Mutations in a minibinder against a fasciclin domain-containing protein

The target was a fasciclin domain-containing protein from Actinoplanes.

Target sequence: MAVVVSTALYGCVTQRVDTRVSTASPPAEVIPKESVCDTEALAPATLTNLRLMAKKSAGTALEENFDYSMMGDVLRLTGARSEVDSMQEATIIVPSNRAFADMGPERYFDLSKNSKKSRVLLDASIIPQRLSSREIVGRHETIGHGTISGSAENGSVVVNRARIICSDIQTLNATIHIVEKMME

Starting binder sequence: QKKKAVWIEFGDDIRFLLYSKDDNAKVVLMAFINKNGKEYPMFLFKTEKTPEEVVKELKENREDIIDELKGMDEEKIAKKLKKLLRKYLKER

Folding the sequences together gives this model.
Amino acid sequence: MAVVVSTALYGCVTQRVDTRVSTASPPAEVIPKESVCDTEALAPATLTNLRLMAKKSAGTALEENFDYSMMGDVLRLTGARSEVDSMQEATIIVPSNRAFADMGPERYFDLSKNSKKSRVLLDASIIPQRLSSREIVGRHETIGHGTISGSAENGSVVVNRARIICSDIQTLNATIHIVEKMME
Amino acid sequence: QKKKAVWIEFGDDIRFLLYSKDDNAKVVLMAFINKNGKEYPMFLFKTEKTPEEVVKELKENREDIIDELKGMDEEKIAKKLKKLLRKYLKER
């Protein structure tokens, strides 16, 4: 009891949560931040498996979850699932399936046939540190050497002119934020 | 050589946007489902079949496919429909 008390971790025994074993674990918070998702902007099924994603690395989570199937196609085309899964800490900005559909069929066809263009999109979407929706405000360099600029706007966060519609989705190695349109 | 995009209505709630570079090129289908008056993209599907072959297969198997989707919610429809498209449109 005195050595293992879940409710006393932060008060009485005073142990920083981030001293826990962190291999493939979510950020060390007492209460996980709930993902904030705009149900009017997303497919009805998008919200059903958020807790299951926390048990998977980000590349696997994106490839196996229907709700991100079009970004999963980008990962399959690039062969980058294992690379994304092996990142120690990352933030991934993921366009919704609606965002991909709004590109139109011609632009998506060109993307889907061209692994180099898909790789550029993927690399422009990954920040090599783990950032919550609050922490993404400001300027951050991507692994593709571009910039994601986040700002707070009307109770939501906008990155490169794309509004985050589902934030703070946790995976073992990365935080995912879903945007309603392709970043500019 | 002319790019083609056409809508295919598929039952009351589903439609596909069929895209091909020309009449003999590979097809990309964008699948959409309507729920409560709003349309949601479900998935993309690529096949080696021509546009004509895709339309023929969808037409010939429409009732069987729709029957297998009866009573499902949109998540199950998306998963089942993609599996059925693999069956009828076969990828090489």

All structures and effects described here were predicted by computer and judged at the binding interface, and none was measured.

The first candidate carried N24→D, which probably bound more tightly than the starting sequence. N24, in a loop of the binder, had made no lasting contact with the target. The aspartate lay against the target's K113 and formed a salt bridge with it. The binder also shifted, and its K21 gained contact with the target's F109 and a salt bridge to D110. A negative charge facing a lysine is a plausible source of the gain, although the new position may have contributed too. This candidate became the parent sequence.

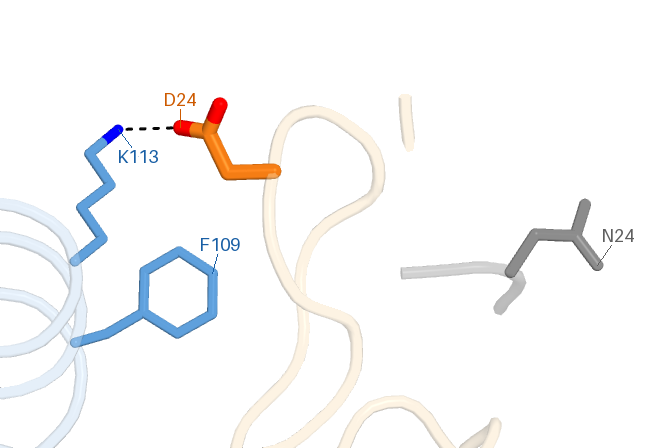
N24→D near the target's F109 and K113, with the old side chain in gray, the new one in orange and target residues in blue. Throughout, dashed lines are the polar contacts of just the one model drawn; the text counts only contacts that most of the models share.

With V28→L, the binder was expected to bind about as tightly as the parent. V28, on the binder's third strand, had rested against the target's Y108 and F109. The longer leucine kept these contacts and also reached P105. As the binder moved, its K26 met F109, while its D24 stopped packing against K113. The site seemed to accept either aliphatic side chain, with gains and losses perhaps cancelling. The parent kept valine.

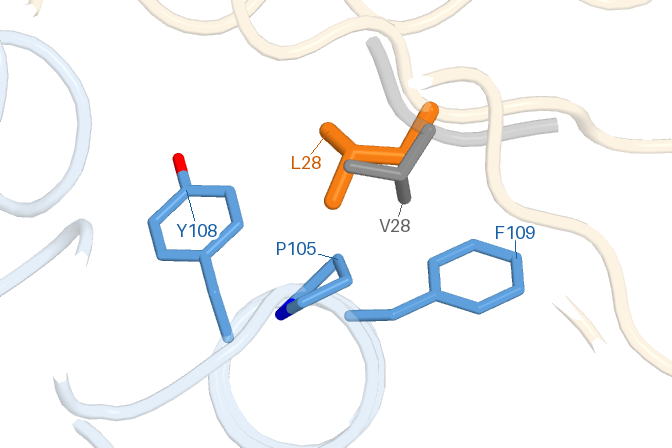
V28→L beside the target's P105, Y108 and F109.

Evaluating K76→E suggested essentially unchanged binding to the target. Position 76 lay in the binder's second helix, and neither lysine nor glutamate held a persistent contact there. Elsewhere, the binder's K26 came to lie against the target's F109, without evident benefit. Reversing a charge probably mattered little because the side chain had no partner. The mutation was not kept.

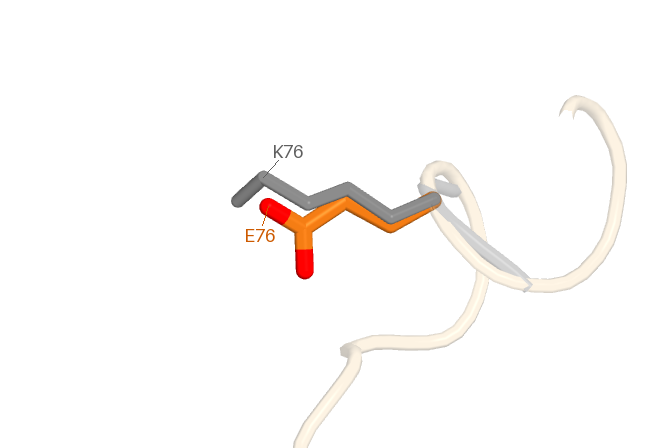
K76→E, with no target residue near enough to be drawn.

It seemed from the prediction that K76→N also left affinity about where it was. Asparagine formed no stable contact either, although the binder shifted and its D24 no longer packed against the target's K113. Positive, negative and neutral side chains had now fared alike, suggesting that this position contributed little to recognition. The parent was unchanged.

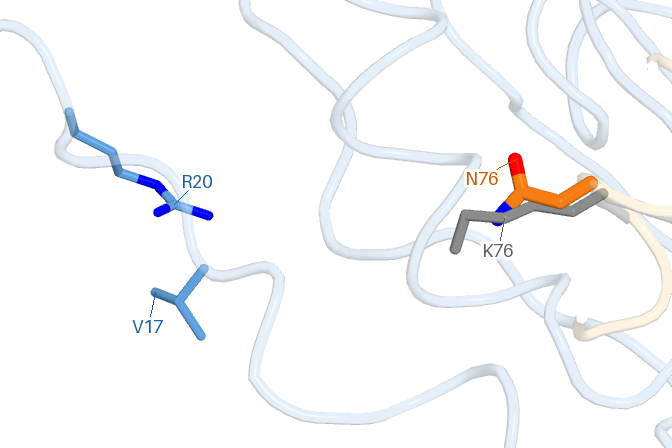
K76→N, shown with the target's V17 and R20.

For F32→I, the forecast was much worse binding. F32, on the binder's third strand, had touched the target's A101. With isoleucine, no reliable bound arrangement was found, so there were no new contacts to compare. Both residues are hydrophobic, but a compact, branched side chain cannot fill the same space as a flat ring. The ring may have supported the interface or the binder's own fold, and it was retained.

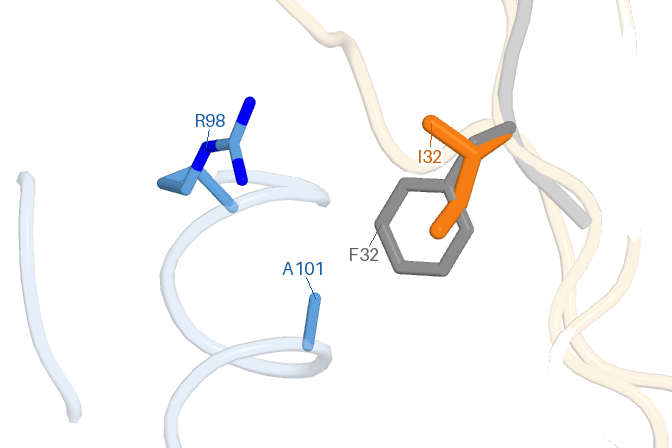
F32→I, laid onto the earlier design's pose, near the target's R98 and A101.

The K21→F mutation increased the binder's predicted affinity. K21, on the second strand, had formed salt bridges with the target's E106 and D110 and touched F109. Phenylalanine gave up the salt bridges and lay against E106 and F109. The binder settled differently, bringing its K26 and K46 against F109 and letting K46 hydrogen-bond to S112. Meanwhile, the binder's L17 left the target's P105, and D24 lost both its packing and its salt bridge with K113.

Exposed salt bridges often contribute modestly, because water competes for both charges. Covering the aromatic F109 may therefore have been worth more than the lost charge pairs. This candidate, carrying D24 and F21, became the parent sequence.

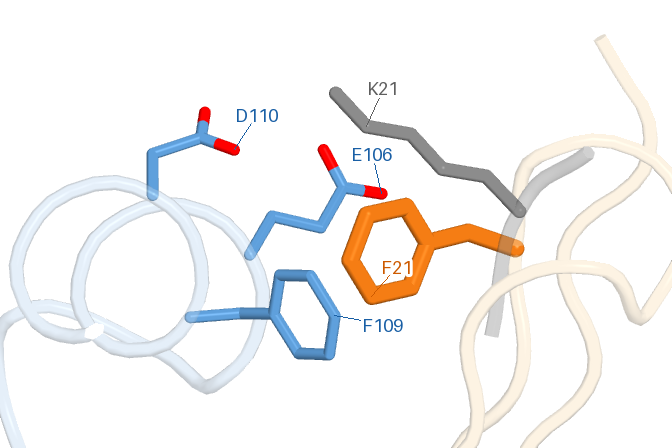
K21→F beside the target's E106, F109 and D110.

The candidate with L44→V was probably a looser binder than the parent. L44, on the fourth strand, had sat against the target's M70 and Y108, and valine touched the same residues. After a shift, the binder's D24 met F109 and regained its salt bridge with K113, its M30 reached Y108, and its R92 left F109. These changes did not clearly explain the decline. The shorter valine may simply have filled the hydrophobic site less well. Leucine stayed.

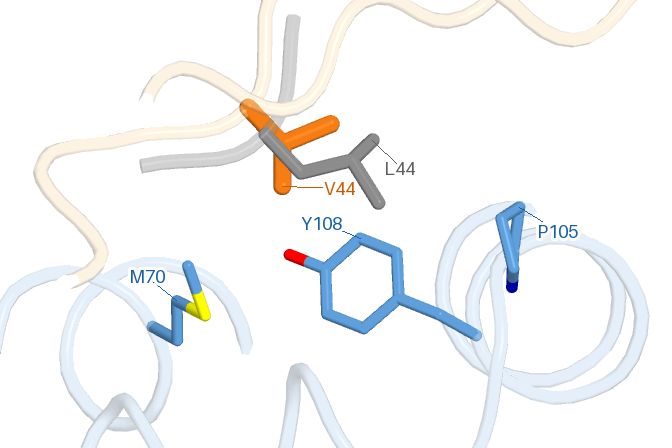
L44→V near the target's M70, P105 and Y108.

With M30→V, the binder was expected to bind far less tightly. M30, on the third strand, had lain against the target's A101 and P105, whereas the valine variant could not be placed on the target with confidence. Methionine is long, unbranched and flexible, so it can mould itself to a surface formed by small side chains. Valine presumably could not reproduce that fit, and the mutation was dropped.

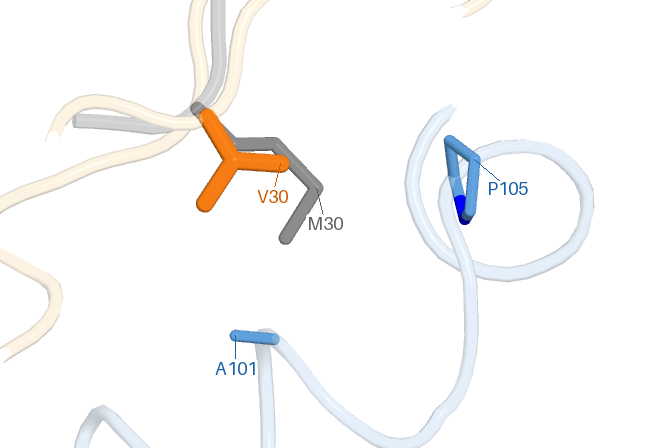
M30→V beside the target's A101 and P105.

The calculation for E75→I suggested better binding to the target. E75, in the binder's second helix, had hydrogen-bonded to the target's N49. With a shift of the binder, isoleucine instead nestled against A45 and F66. These nonpolar side chains suit an aliphatic partner, and burying them plausibly outweighed the lost hydrogen bond. I75 joined D24 and F21 in the new parent sequence.

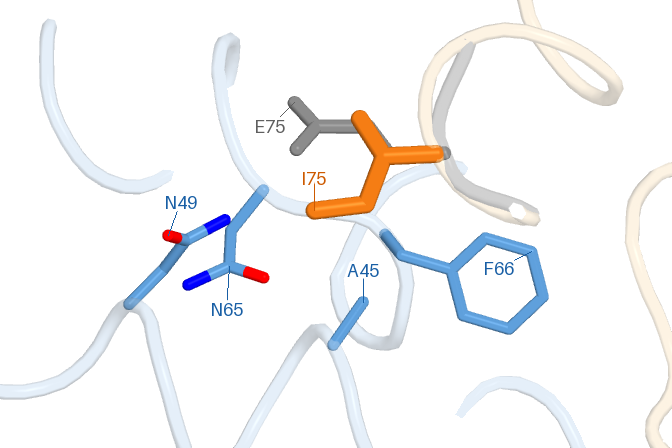
E75→I among the target's A45, N49, N65 and F66.

It appeared that M30→F left predicted affinity far lower. In place of methionine's contacts with the target's A101 and P105, phenylalanine gave no trustworthy complex. A smaller branched residue and a bulkier rigid one had thus both fared badly here. The likely lesson was that hydrophobicity alone was insufficient, and that methionine's shape and flexibility mattered. The parent kept M30.

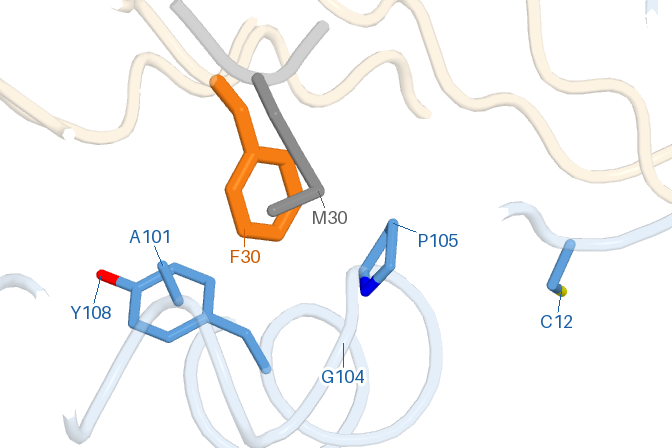
M30→F, shown with the target's C12, A101, G104, P105 and Y108.

In short, K26→V likely meant much worse binding. K26, on the third strand, had lain against the target's F109, close to the similarly charged K113. Valine removed that apparent repulsion and still touched F109. However, the binder moved, and although its F21 reached P105, its K46 lost a hydrogen bond to the backbone of S112 and its R92 left F109. Lysine's long chain may have helped hold this arrangement, though the contacts only partly explained so large a drop. Lysine was retained.

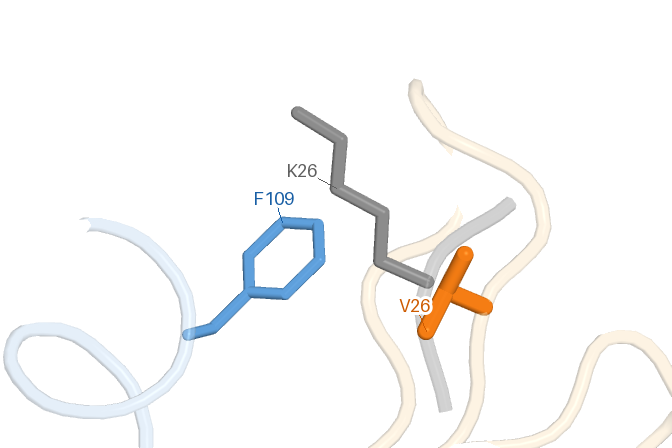
K26→V beside the target's F109.

The E39→D mutation decreased the binder's computed affinity. Position 39, on the fourth strand, made a backbone hydrogen bond to the target's R98 with either residue. The binder nevertheless shifted, and its Y19 lost a hydrogen bond to the target's E106. Shortening the side chain may have acted indirectly, perhaps because aspartate is less suited to a strand than glutamate. The mutation was not carried forward.

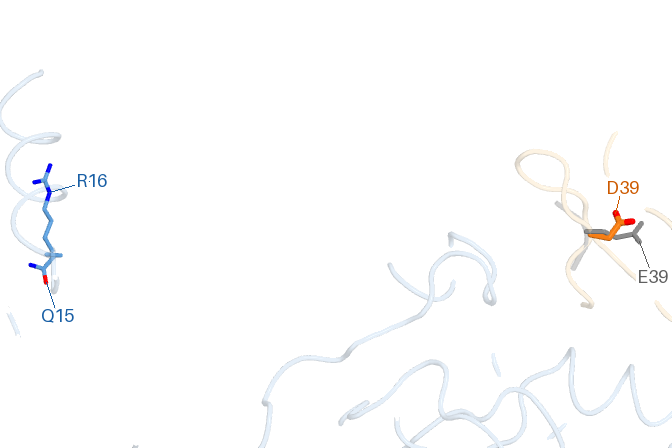
E39→D, shown with the target's Q15 and R16.

The candidate with K79→R was probably indistinguishable from the parent in binding. K79, in the second helix, had only grazed the target's E64, while arginine hydrogen-bonded to that residue's backbone. The charge was preserved, and a bond at the edge of the interface may have offered little over one to water. The parent kept lysine.

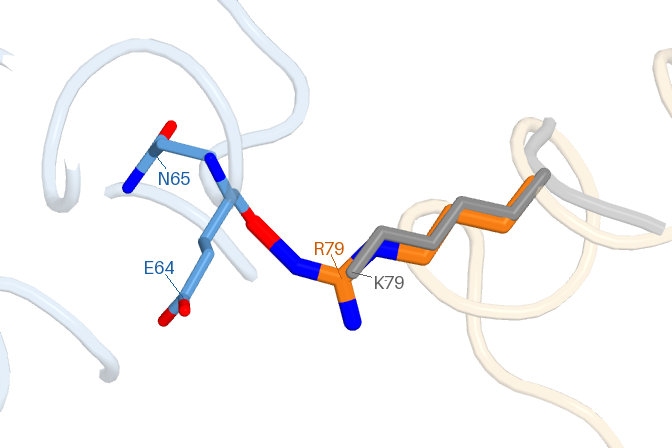
K79→R near the target's E64 and N65.

With K90→N, the binder was expected to bind less tightly. Neither residue, in the loop near the binder's C-terminus, made a sustained contact with the target. Yet the binder shifted, losing the hydrogen bonds from its Y19 to the target's E106 and from its K46 to the side chain and backbone of S112. Those losses could account for the decline, but how the mutation caused them was unclear. It was discarded.

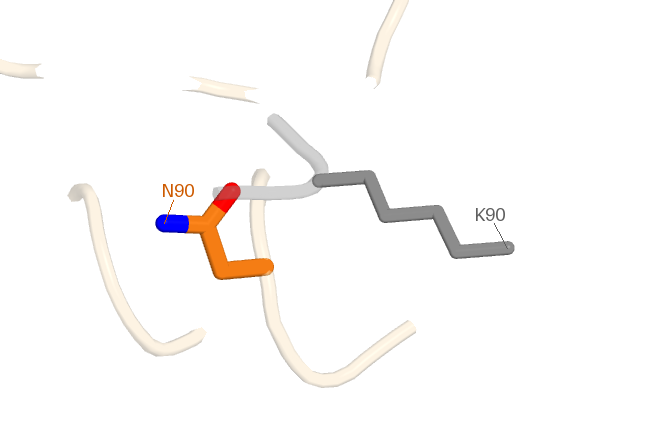
K90→N, with no target residue within drawing range.

Assessing E60→I suggested little or no change in binding. Position 60, in the binder's first helix, had no regular contact with the target before or after. Unlike at position 75, the same substitution here found no target surface to cover, which probably explained its lack of effect. The parent stayed as it was.

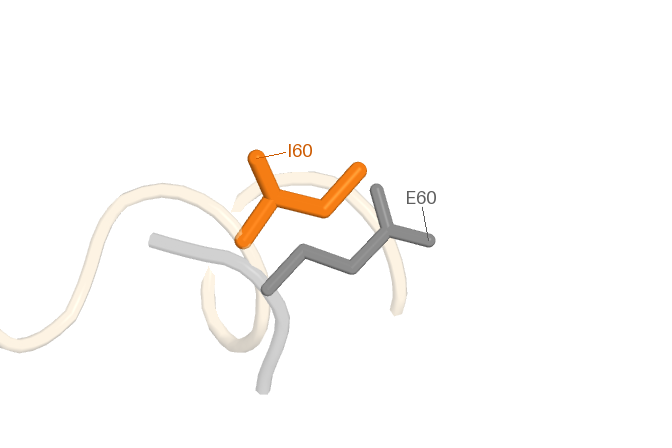
E60→I, with no target residue close enough to appear.

It seemed that E74→P left the modelled affinity lower. E74, in the second helix, had rested against the target's A43, A45 and F66 and hydrogen-bonded to the backbone of A45. Proline kept none of these contacts, and as the binder shifted, its M42 also lost touch with F66. Proline has neither glutamate's reach nor its hydrogen-bonding side chain, and it may also have altered the local backbone. Glutamate was kept.

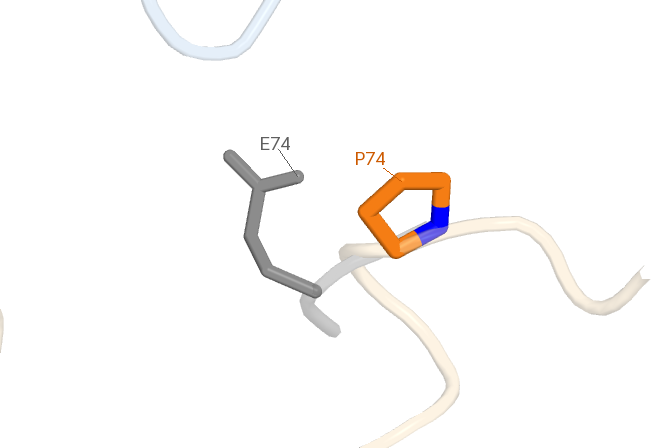
E74→P, with no target residue lying near enough to be shown.

The best design overall combined N24→D, K21→F and E75→I. It was predicted to bind far better than the starting sequence, with a confidently modelled interface.

Final binder sequence: QKKKAVWIEFGDDIRFLLYSFDDDAKVVLMAFINKNGKEYPMFLFKTEKTPEEVVKELKENREDIIDELKGMDEIKIAKKLKKLLRKYLKER

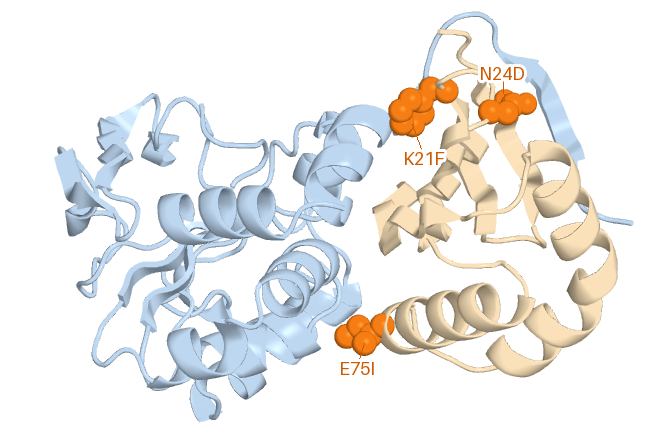
The final complex, with the target in pale blue, the binder in pale orange and the side chains that differ from the start as orange spheres.

For this target, the predictions favored well-fitted nonpolar contact in two regions. Along the target's helical surface from A101 to F109, the binder did best with an aromatic ring at 21, flexible methionine at 30 and leucine at 44, which also reached M70. Valine or leucine served at 28, and lysine at 26 was preferred despite the nearby K113. Around the target's A45 and F66, the predictions favored isoleucine at binder position 75 beside glutamate at 74. The binder's Y40, M42 and A78 also touched F66, but were never varied.

Polar contacts completed the modelled interface. The binder's fourth strand made backbone hydrogen bonds to the target's S69, N97 and R98, while its Y19 bonded to E106 and its K46 to S112. Losing the Y19 or K46 bonds repeatedly accompanied weaker predicted binding. Aspartate at 24 helped early, but its salt bridge was absent from the final complex.

The predictions argued most strongly against replacing the binder's M30 with valine or phenylalanine, F32 with isoleucine, or K26 with valine. They also disfavored shortening L44 or E39, and placing proline at 74 or asparagine at 90. The changes tried at 60, 76 and 79 offered no predicted advantage.